The target is a DUF1492 domain-containing protein from Enterococcaceae.

Target sequence: MKDSTSKKKQYLKRYRIYMQRIDKLKEKMQELDVQMQGLSSQQITDMPRGGQGATLDDLLTKKEVLQHRLLNLNEIAIQTKYEIIDCIDLVDDNRYVEVLEAYFVEGLSFEDIAEDKSYSVRHIGYLYSKGLEVLKIDVD

Starting minibinder sequence: QITLEEFKEDFEFFKDAYDEVVELLPLIPALKAKLADSDDDDEEDEEEEEETLSKLKVYEAEVENYMHVMVDFLESVAKALQ

Structure prediction before any mutation:
Amino acid sequence: MKDSTSKKKQYLKRYRIYMQRIDKLKEKMQELDVQMQGLSSQQITDMPRGGQGATLDDLLTKKEVLQHRLLNLNEIAIQTKYEIIDCIDLVDDNRYVEVLEAYFVEGLSFEDIAEDKSYSVRHIGYLYSKGLEVLKIDVD
Amino acid sequence: QITLEEFKEDFEFFKDAYDEVVELLPLIPALKAKLADSDDDDEEDEEEEEETLSKLKVYEAEVENYMHVMVDFLESVAKALQ
Repeated sequence: MKDSTSKKKQYLKRYRIYMQRIDKLKEKMQELDVQMQGLSSQQITDMPRGGQGATLDDLLTKKEVLQHRLLNLNEIAIQTKYEIIDCIDLVDDNRYVEVLEAYFVEGLSFEDIAEDKSYSVRHIGYLYSKGLEVLKIDVD
Repeated sequence: QITLEEFKEDFEFFKDAYDEVVELLPLIPALKAKLADSDDDDEEDEEEEEETLSKLKVYEAEVENYMHVMVDFLESVAKALQ
């Protein structure tokens, strides 16, 4: 029973992890943009060699790599999102569906879900646990 | 304010929350240790580092959620004893 529930959680958590990775990539790209802006403003005063151009080219190349990874992760995340929604929607109880989707798809905390639905956090934990018990996943 | 049946049901979920915390807590220091070792400038290390950070954030959120379940239970029992 507990091992089966752990596999179900691992299956469902994939989307949360992909979204966190996407958010981190977006933050990294923003940091690169700031670095490139700062580097451009400093090049006139401190650059003794062609290293200026090579350094900016290095940052531009890194940005292109991150953009490619972001595109790939978004495609995977969208596919995973629909897989998880299809799986959760097979559960017969609407309360379980709403809690599982709010947690695994919308990325809300139990506290956020409890506030939104006017339940205690304890009751959200109950619905989450029961939802996982009845959830069926095709992981052979 | 709390029936015996409600207490028993709530205590089962408290125990479940405790078991999840016990399972997750060792994973968090392991991921943090992995991050400390991957502080190189290599691009391959950066991608693995970002994945590890994302797992860490998800696991920390899970522990926090289960801790809230446990705290809510203890508070409800304390309130019923007043």

Every structure described here, and every gain, loss or tie in affinity, is a computed prediction rather than a measurement.

## Step 1: A80D

What does A80D do near the end of the binder's second helix? Predicted affinity is about the same. The mutation replaces a methyl group with a negatively charged side chain, but neither version has a reliable placement on the target, so no contact can be assigned to it. The parent sequence, meaning the best design so far, remains the starting one.

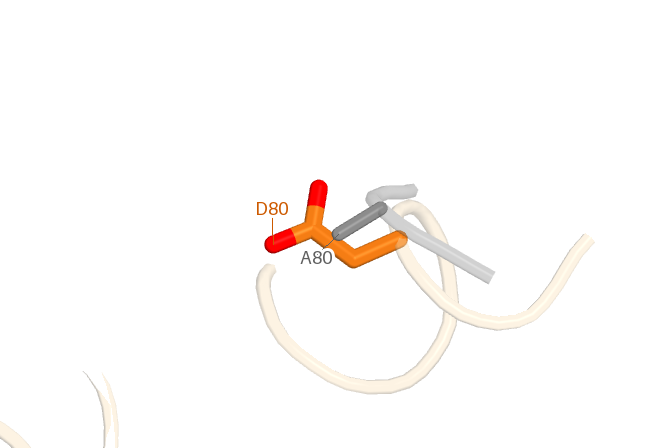
A80D, with no target residue near enough to draw; close-ups show the old side chain in gray, the new one in orange and target residues in blue. These views use one predicted model apiece and draw its polar contacts as dashes; the discussion ignores those that don't recur across predictions.

## Step 2: V58A

How does the binder respond to V58A in its second helix? Predicted affinity is lower. Alanine offers less hydrophobic surface than valine, which could matter, but both complexes are too uncertain to show a lost contact. Val58 stays.

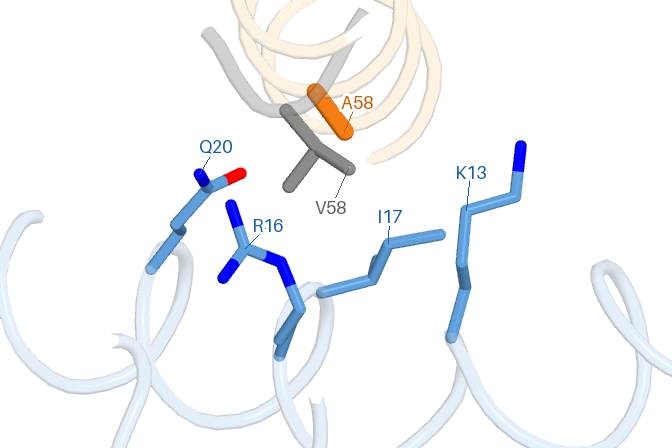
V58A, with target Lys13, Arg16, Ile17 and Gln20.

## Step 3: E20A

What follows from E20A in the binder's first helix? The mutant has lower predicted affinity. It gives up a negative charge and most of a side chain, though without a dependable binding mode we cannot tell which loss matters. The parent sequence keeps Glu20.

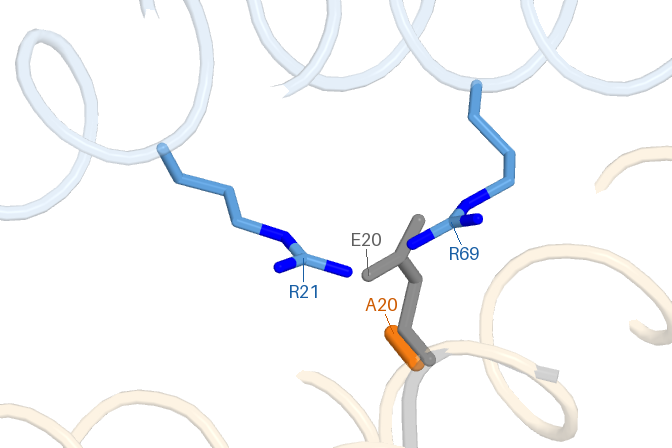
E20A, with the old binder overlaid on the new pose and target Arg21 and Arg69 drawn.

## Step 4: H68Y

Does H68Y, in the binder's second helix, make a difference? Predicted affinity is essentially unchanged. Tyrosine brings a larger ring and a hydroxyl, yet the binder's position is unresolved before and after. His68 is retained.

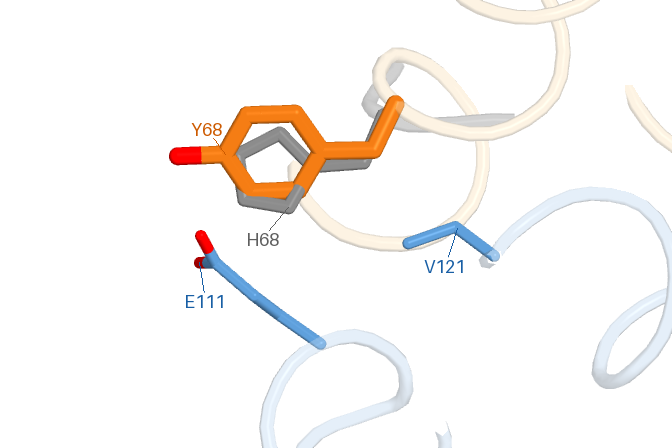
H68Y, with target Glu111 and Val121.

## Step 5: F73Y

What about F73Y, further along the same helix? It leaves predicted affinity about level. The added hydroxyl could form a hydrogen bond, but neither model is certain enough to identify a partner. Phe73 stays.

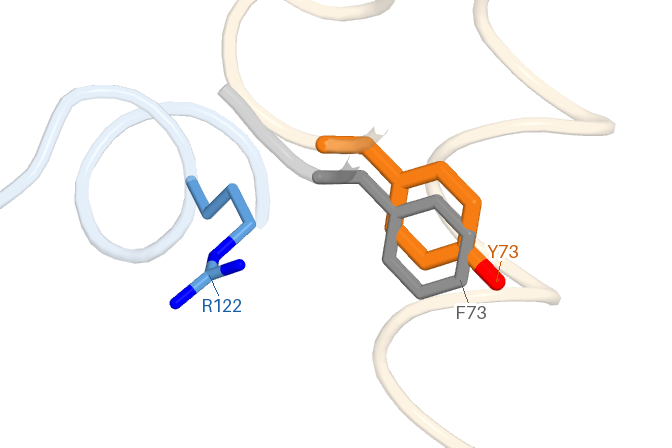
F73Y, with target Arg122.

## Step 6: S76D

How does S76D fare, one turn later? There is no clear change in predicted affinity. Trading the binder's small hydroxyl side chain for a carboxylate leaves the docking as uncertain as before, and the mutation is not carried forward.

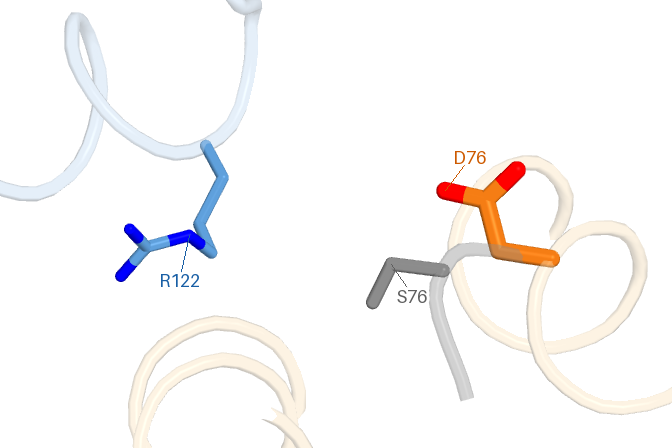
S76D, with target Arg122.

## Step 7: N65L

What happens with N65L in the binder's second helix? Predicted affinity comes out lower. Leucine is similar in size to asparagine but lacks its hydrogen-bonding amide. Neither complex has trustworthy contacts to explain the drop, and Asn65 is kept.

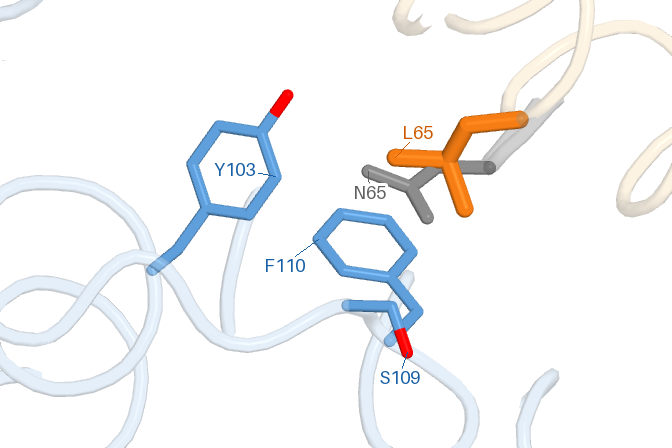
N65L, with target Tyr103, Ser109 and Phe110.

## Step 8: E46D

What is the effect of E46D, in the acidic early part of that helix? Predicted affinity holds roughly steady. Aspartate keeps the negative charge on a shorter side chain, and the binder still has no settled location on the target. Glu46 remains.

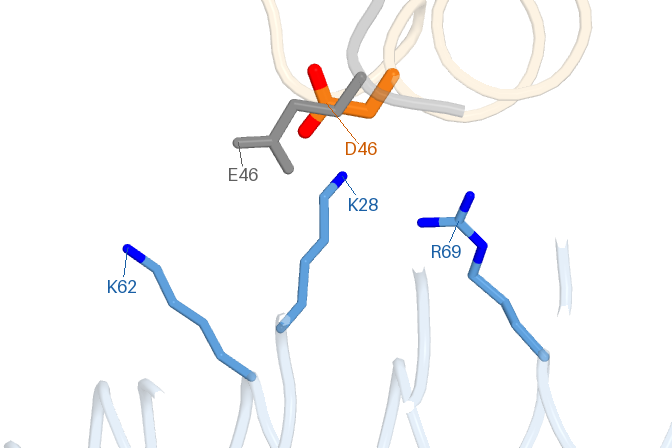
E46D, with target Lys28, Lys62 and Arg69.

## Step 9: E47N

And what of E47N, next door? Predicted affinity is similar to that of the parent sequence, which is retained. A neutral amide replaces a carboxylate, but with both placements in doubt, the tie says little about what this position could contribute in a defined interface.

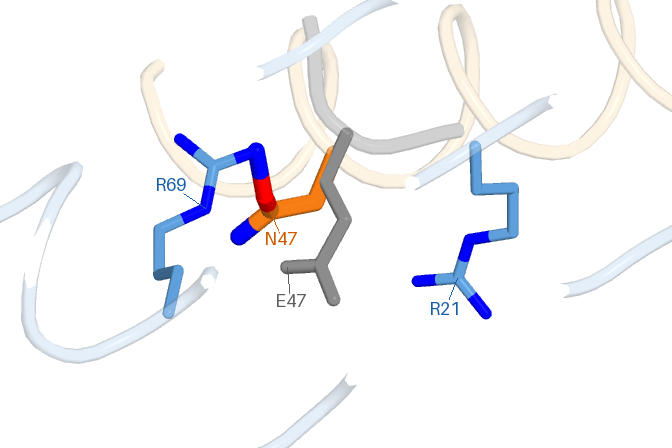
E47N, with target Arg21 and Arg69.

## Step 10: Y66H

What does Y66H do in the binder's second helix? Predicted affinity is much higher. The Tyr66 design has no reliable binding mode, whereas the mutant adopts a well-defined one, with His66 resting against target Phe110 and Tyr128.

Histidine keeps a flat ring suited to aromatic neighbors, but is smaller than tyrosine and carries polar nitrogens. A plausible inference is that this compact ring fits the patch and lets the rest of the binder settle. The mutant becomes the parent sequence.

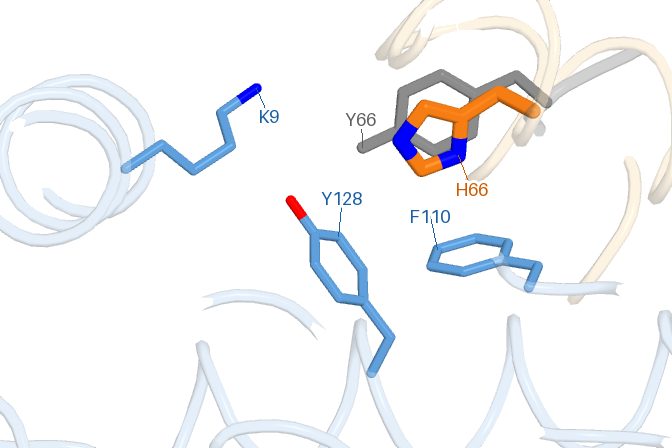
Y66H, with target Lys9, Phe110 and Tyr128.

## Step 11: E20L

How does E20L in the first helix compare with this parent sequence? Its predicted affinity is lower. Binder Glu20 both lies against target Lys9 and forms a salt bridge with it. Leucine preserves the touch but cannot pair with the charge.

Elsewhere, binder Glu23 loses its salt bridge to the same lysine, and binder Asp72 loses a hydrogen bond to the backbone of target Arg122. Binder Phe13 shifts from target Tyr126 to Phe110 and Gly125, while binder Glu9 meets Tyr126. Since alanine also lowers predicted affinity at position 20, the negative charge seems to be what counts. Glu20 stays.

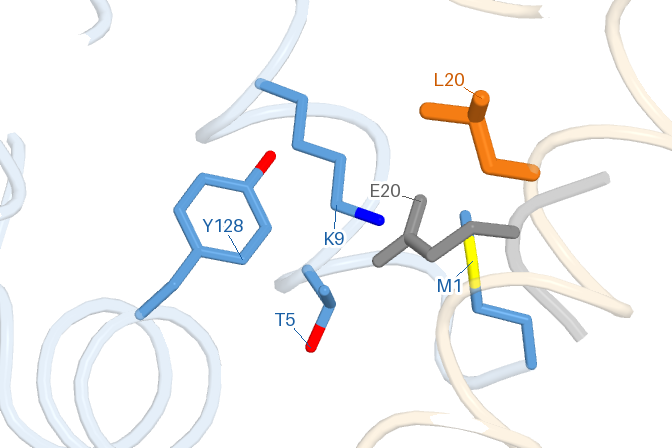
E20L, with target Met1, Thr5, Lys9 and Tyr128.

## Step 12: H66F

What comes of H66F at the binder position changed in step 10? Predicted affinity is lower than with histidine. Phenylalanine still meets target Phe110 and Tyr128 and also reaches Tyr103. Other contacts appear too, including a hydrogen bond from binder Glu62 to that tyrosine.

However, binder Tyr59 leaves target Lys13, binder Asn65 leaves target Ser109, and binder His68 loses its hydrogen bond to target Glu111. Both tyrosine and phenylalanine trail histidine, which suggests that a six-membered ring suits this spot less well and may displace its neighbors. His66 is kept.

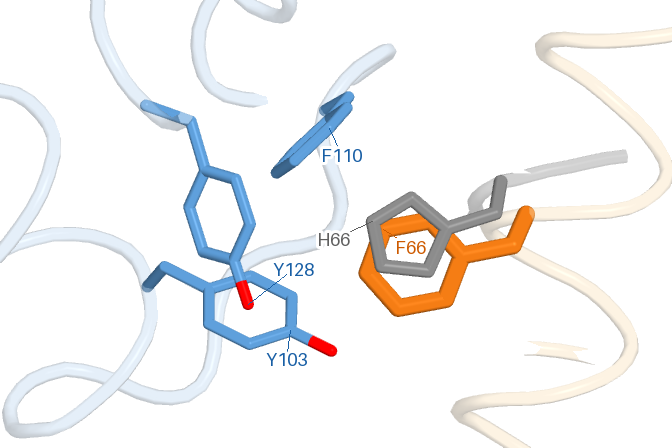
H66F, with target Tyr103, Phe110 and Tyr128.

## Step 13: E46R

What does E46R, a charge reversal in the second helix, bring? It gives a much lower predicted affinity. Binder Glu46 forms salt bridges with target Lys28 and Lys62, while arginine finds no lasting partner. Binder Glu47 also loses its salt bridge to target Arg21, although binder Ser54 gains a hydrogen bond to that arginine's backbone.

The likely cause is a positive side chain facing a positive surface. This is consistent with the neutral result for E46D, which preserves the charge, though that step has no defined interface. Glu46 remains.

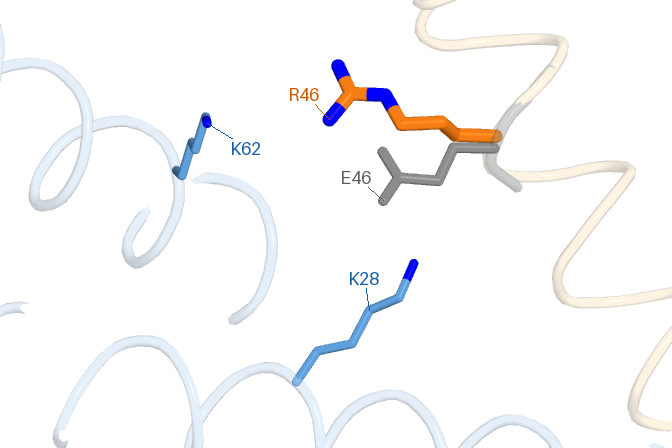
E46R, with target Lys28 and Lys62.

## Step 14: E23R

How does the binder take E23R in its first helix? Predicted affinity is far lower. Binder Glu23 hydrogen-bonds to target Ser6 and pairs with the charge of target Lys9. With arginine, the whole binder ceases to have a reliable placement. Repulsion from the lysine is a reasonable explanation, though the uncertain model cannot confirm it. The parent sequence keeps Glu23.

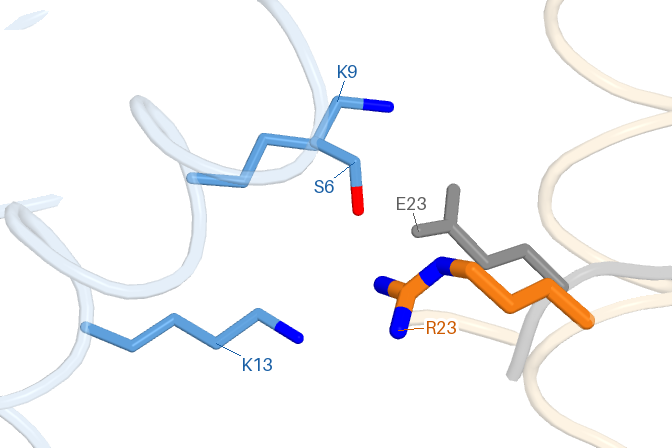
E23R, with target Ser6, Lys9 and Lys13.

## Step 15: S54A

What happens when S54A removes a hydroxyl from the second helix? Predicted affinity is higher. Binder Ser54 sits against target Gln20 and Arg21, whereas alanine sits against Ile17 and Gln20. Binder Glu62 gains a salt bridge to target Lys9, and binder Glu46 gives up its link to target Lys62.

A methyl group suits the nonpolar isoleucine, and alanine generally favors helices more than serine does. Either effect may contribute. Ala54 joins His66 in the parent sequence.

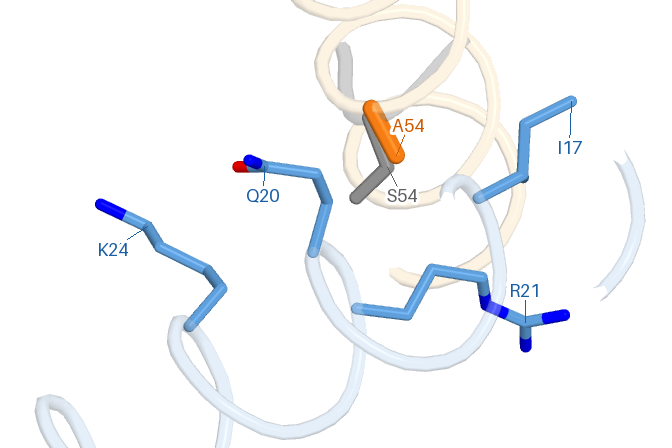
S54A, with target Ile17, Gln20, Arg21 and Lys24.

## Step 16: E62D

What changes with E62D in the same helix? Predicted affinity stays about where it is. Binder Glu62 forms salt bridges with target Lys9 and Lys13 and lies along the latter. The shorter aspartate pairs with target Lys13 and Arg16 instead, and hydrogen-bonds to Tyr103.

In the first helix, binder Phe13 gains contact with target Ser129 and Lys130, and binder Asp16 hydrogen-bonds to Ser129. Meanwhile, binder Tyr59 parts from target Lys13, and binder Val69 from target Val121. These exchanges appear to balance, perhaps because either acid can find positive partners here. Glu62 is retained.

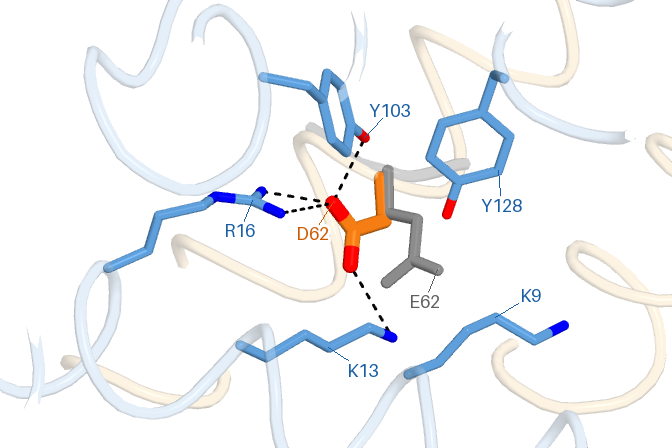
E62D, with target Lys9, Lys13, Arg16, Tyr103 and Tyr128.

## Step 17: F13V

What is the result of F13V in the binder's first helix? The mutant shows higher predicted affinity. Phe13 touches target Tyr126, while valine nestles against both Gly125 and Tyr126. Binder Asp16 also gains a hydrogen bond to target Ser129.

Glycine has no side chain, so it leaves a shallow surface on the target helix. The smaller valine may let the helices approach more closely while preserving hydrophobic contact. Val13 is carried forward.

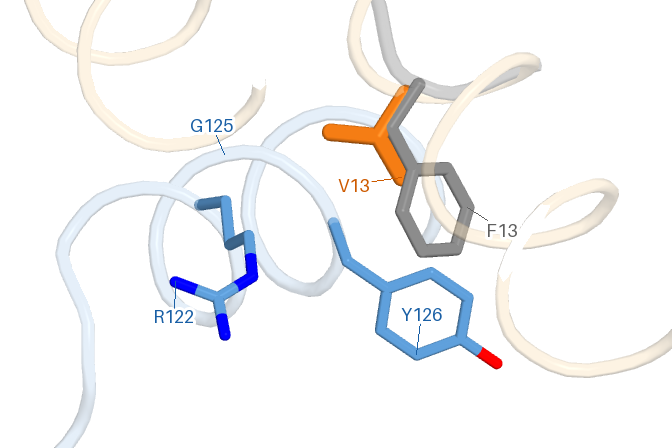
F13V, with target Arg122, Gly125 and Tyr126.

## What this target wants

The best design combines Y66H, S54A and F13V. It has a confidently modelled interface and a much higher predicted affinity than the starting binder.

Final sequence: QITLEEFKEDFEVFKDAYDEVVELLPLIPALKAKLADSDDDDEEDEEEEEETLAKLKVYEAEVENHMHVMVDFLESVAKALQ

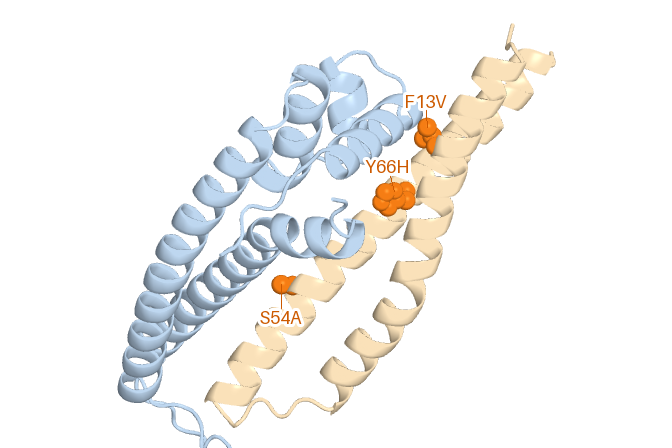
The whole final complex, with the target in pale blue, the binder in pale orange and the side chains that differ from the start as orange spheres.

The predictions favor acidic side chains opposite the target's lysines and arginines. In the first helix, binder Glu20 pairs with target Lys9, and binder Glu23 hydrogen-bonds to target Ser6. In the second, binder Glu46 and Glu50 pair with target Lys28 and Arg69, with binder Glu47 also reaching Arg69. Binder Glu51 pairs with target Arg21, and binder Glu62, where aspartate serves about equally, with target Lys13. Binder Asp10 and Asp72 both engage target Arg122. Some of these roles rest on the final model alone.

Between the charges, compact side chains are favored: binder His66 against target Phe110 and Tyr128, Val13 against target Gly125 and Tyr126, and Ala54 beside target Gln20. Binder Val58 covers target Lys13, Arg16 and Ile17, while binder Val69 meets target Phe110, Val121 and Arg122. Polar residues complete the interface, with hydrogen bonds from binder Asn65 to the backbone of target Phe110, from binder His68 to target Glu111, and from binder Asp16 to target Ser129.

The predictions argue most strongly against arginine at binder positions 23 and 46 and tyrosine at 66. They also disfavor phenylalanine at 13 or 66, serine at 54, and an uncharged replacement for Glu20. Alanine at 58 and leucine at 65 look unfavorable too, although that evidence comes from designs without a defined binding mode.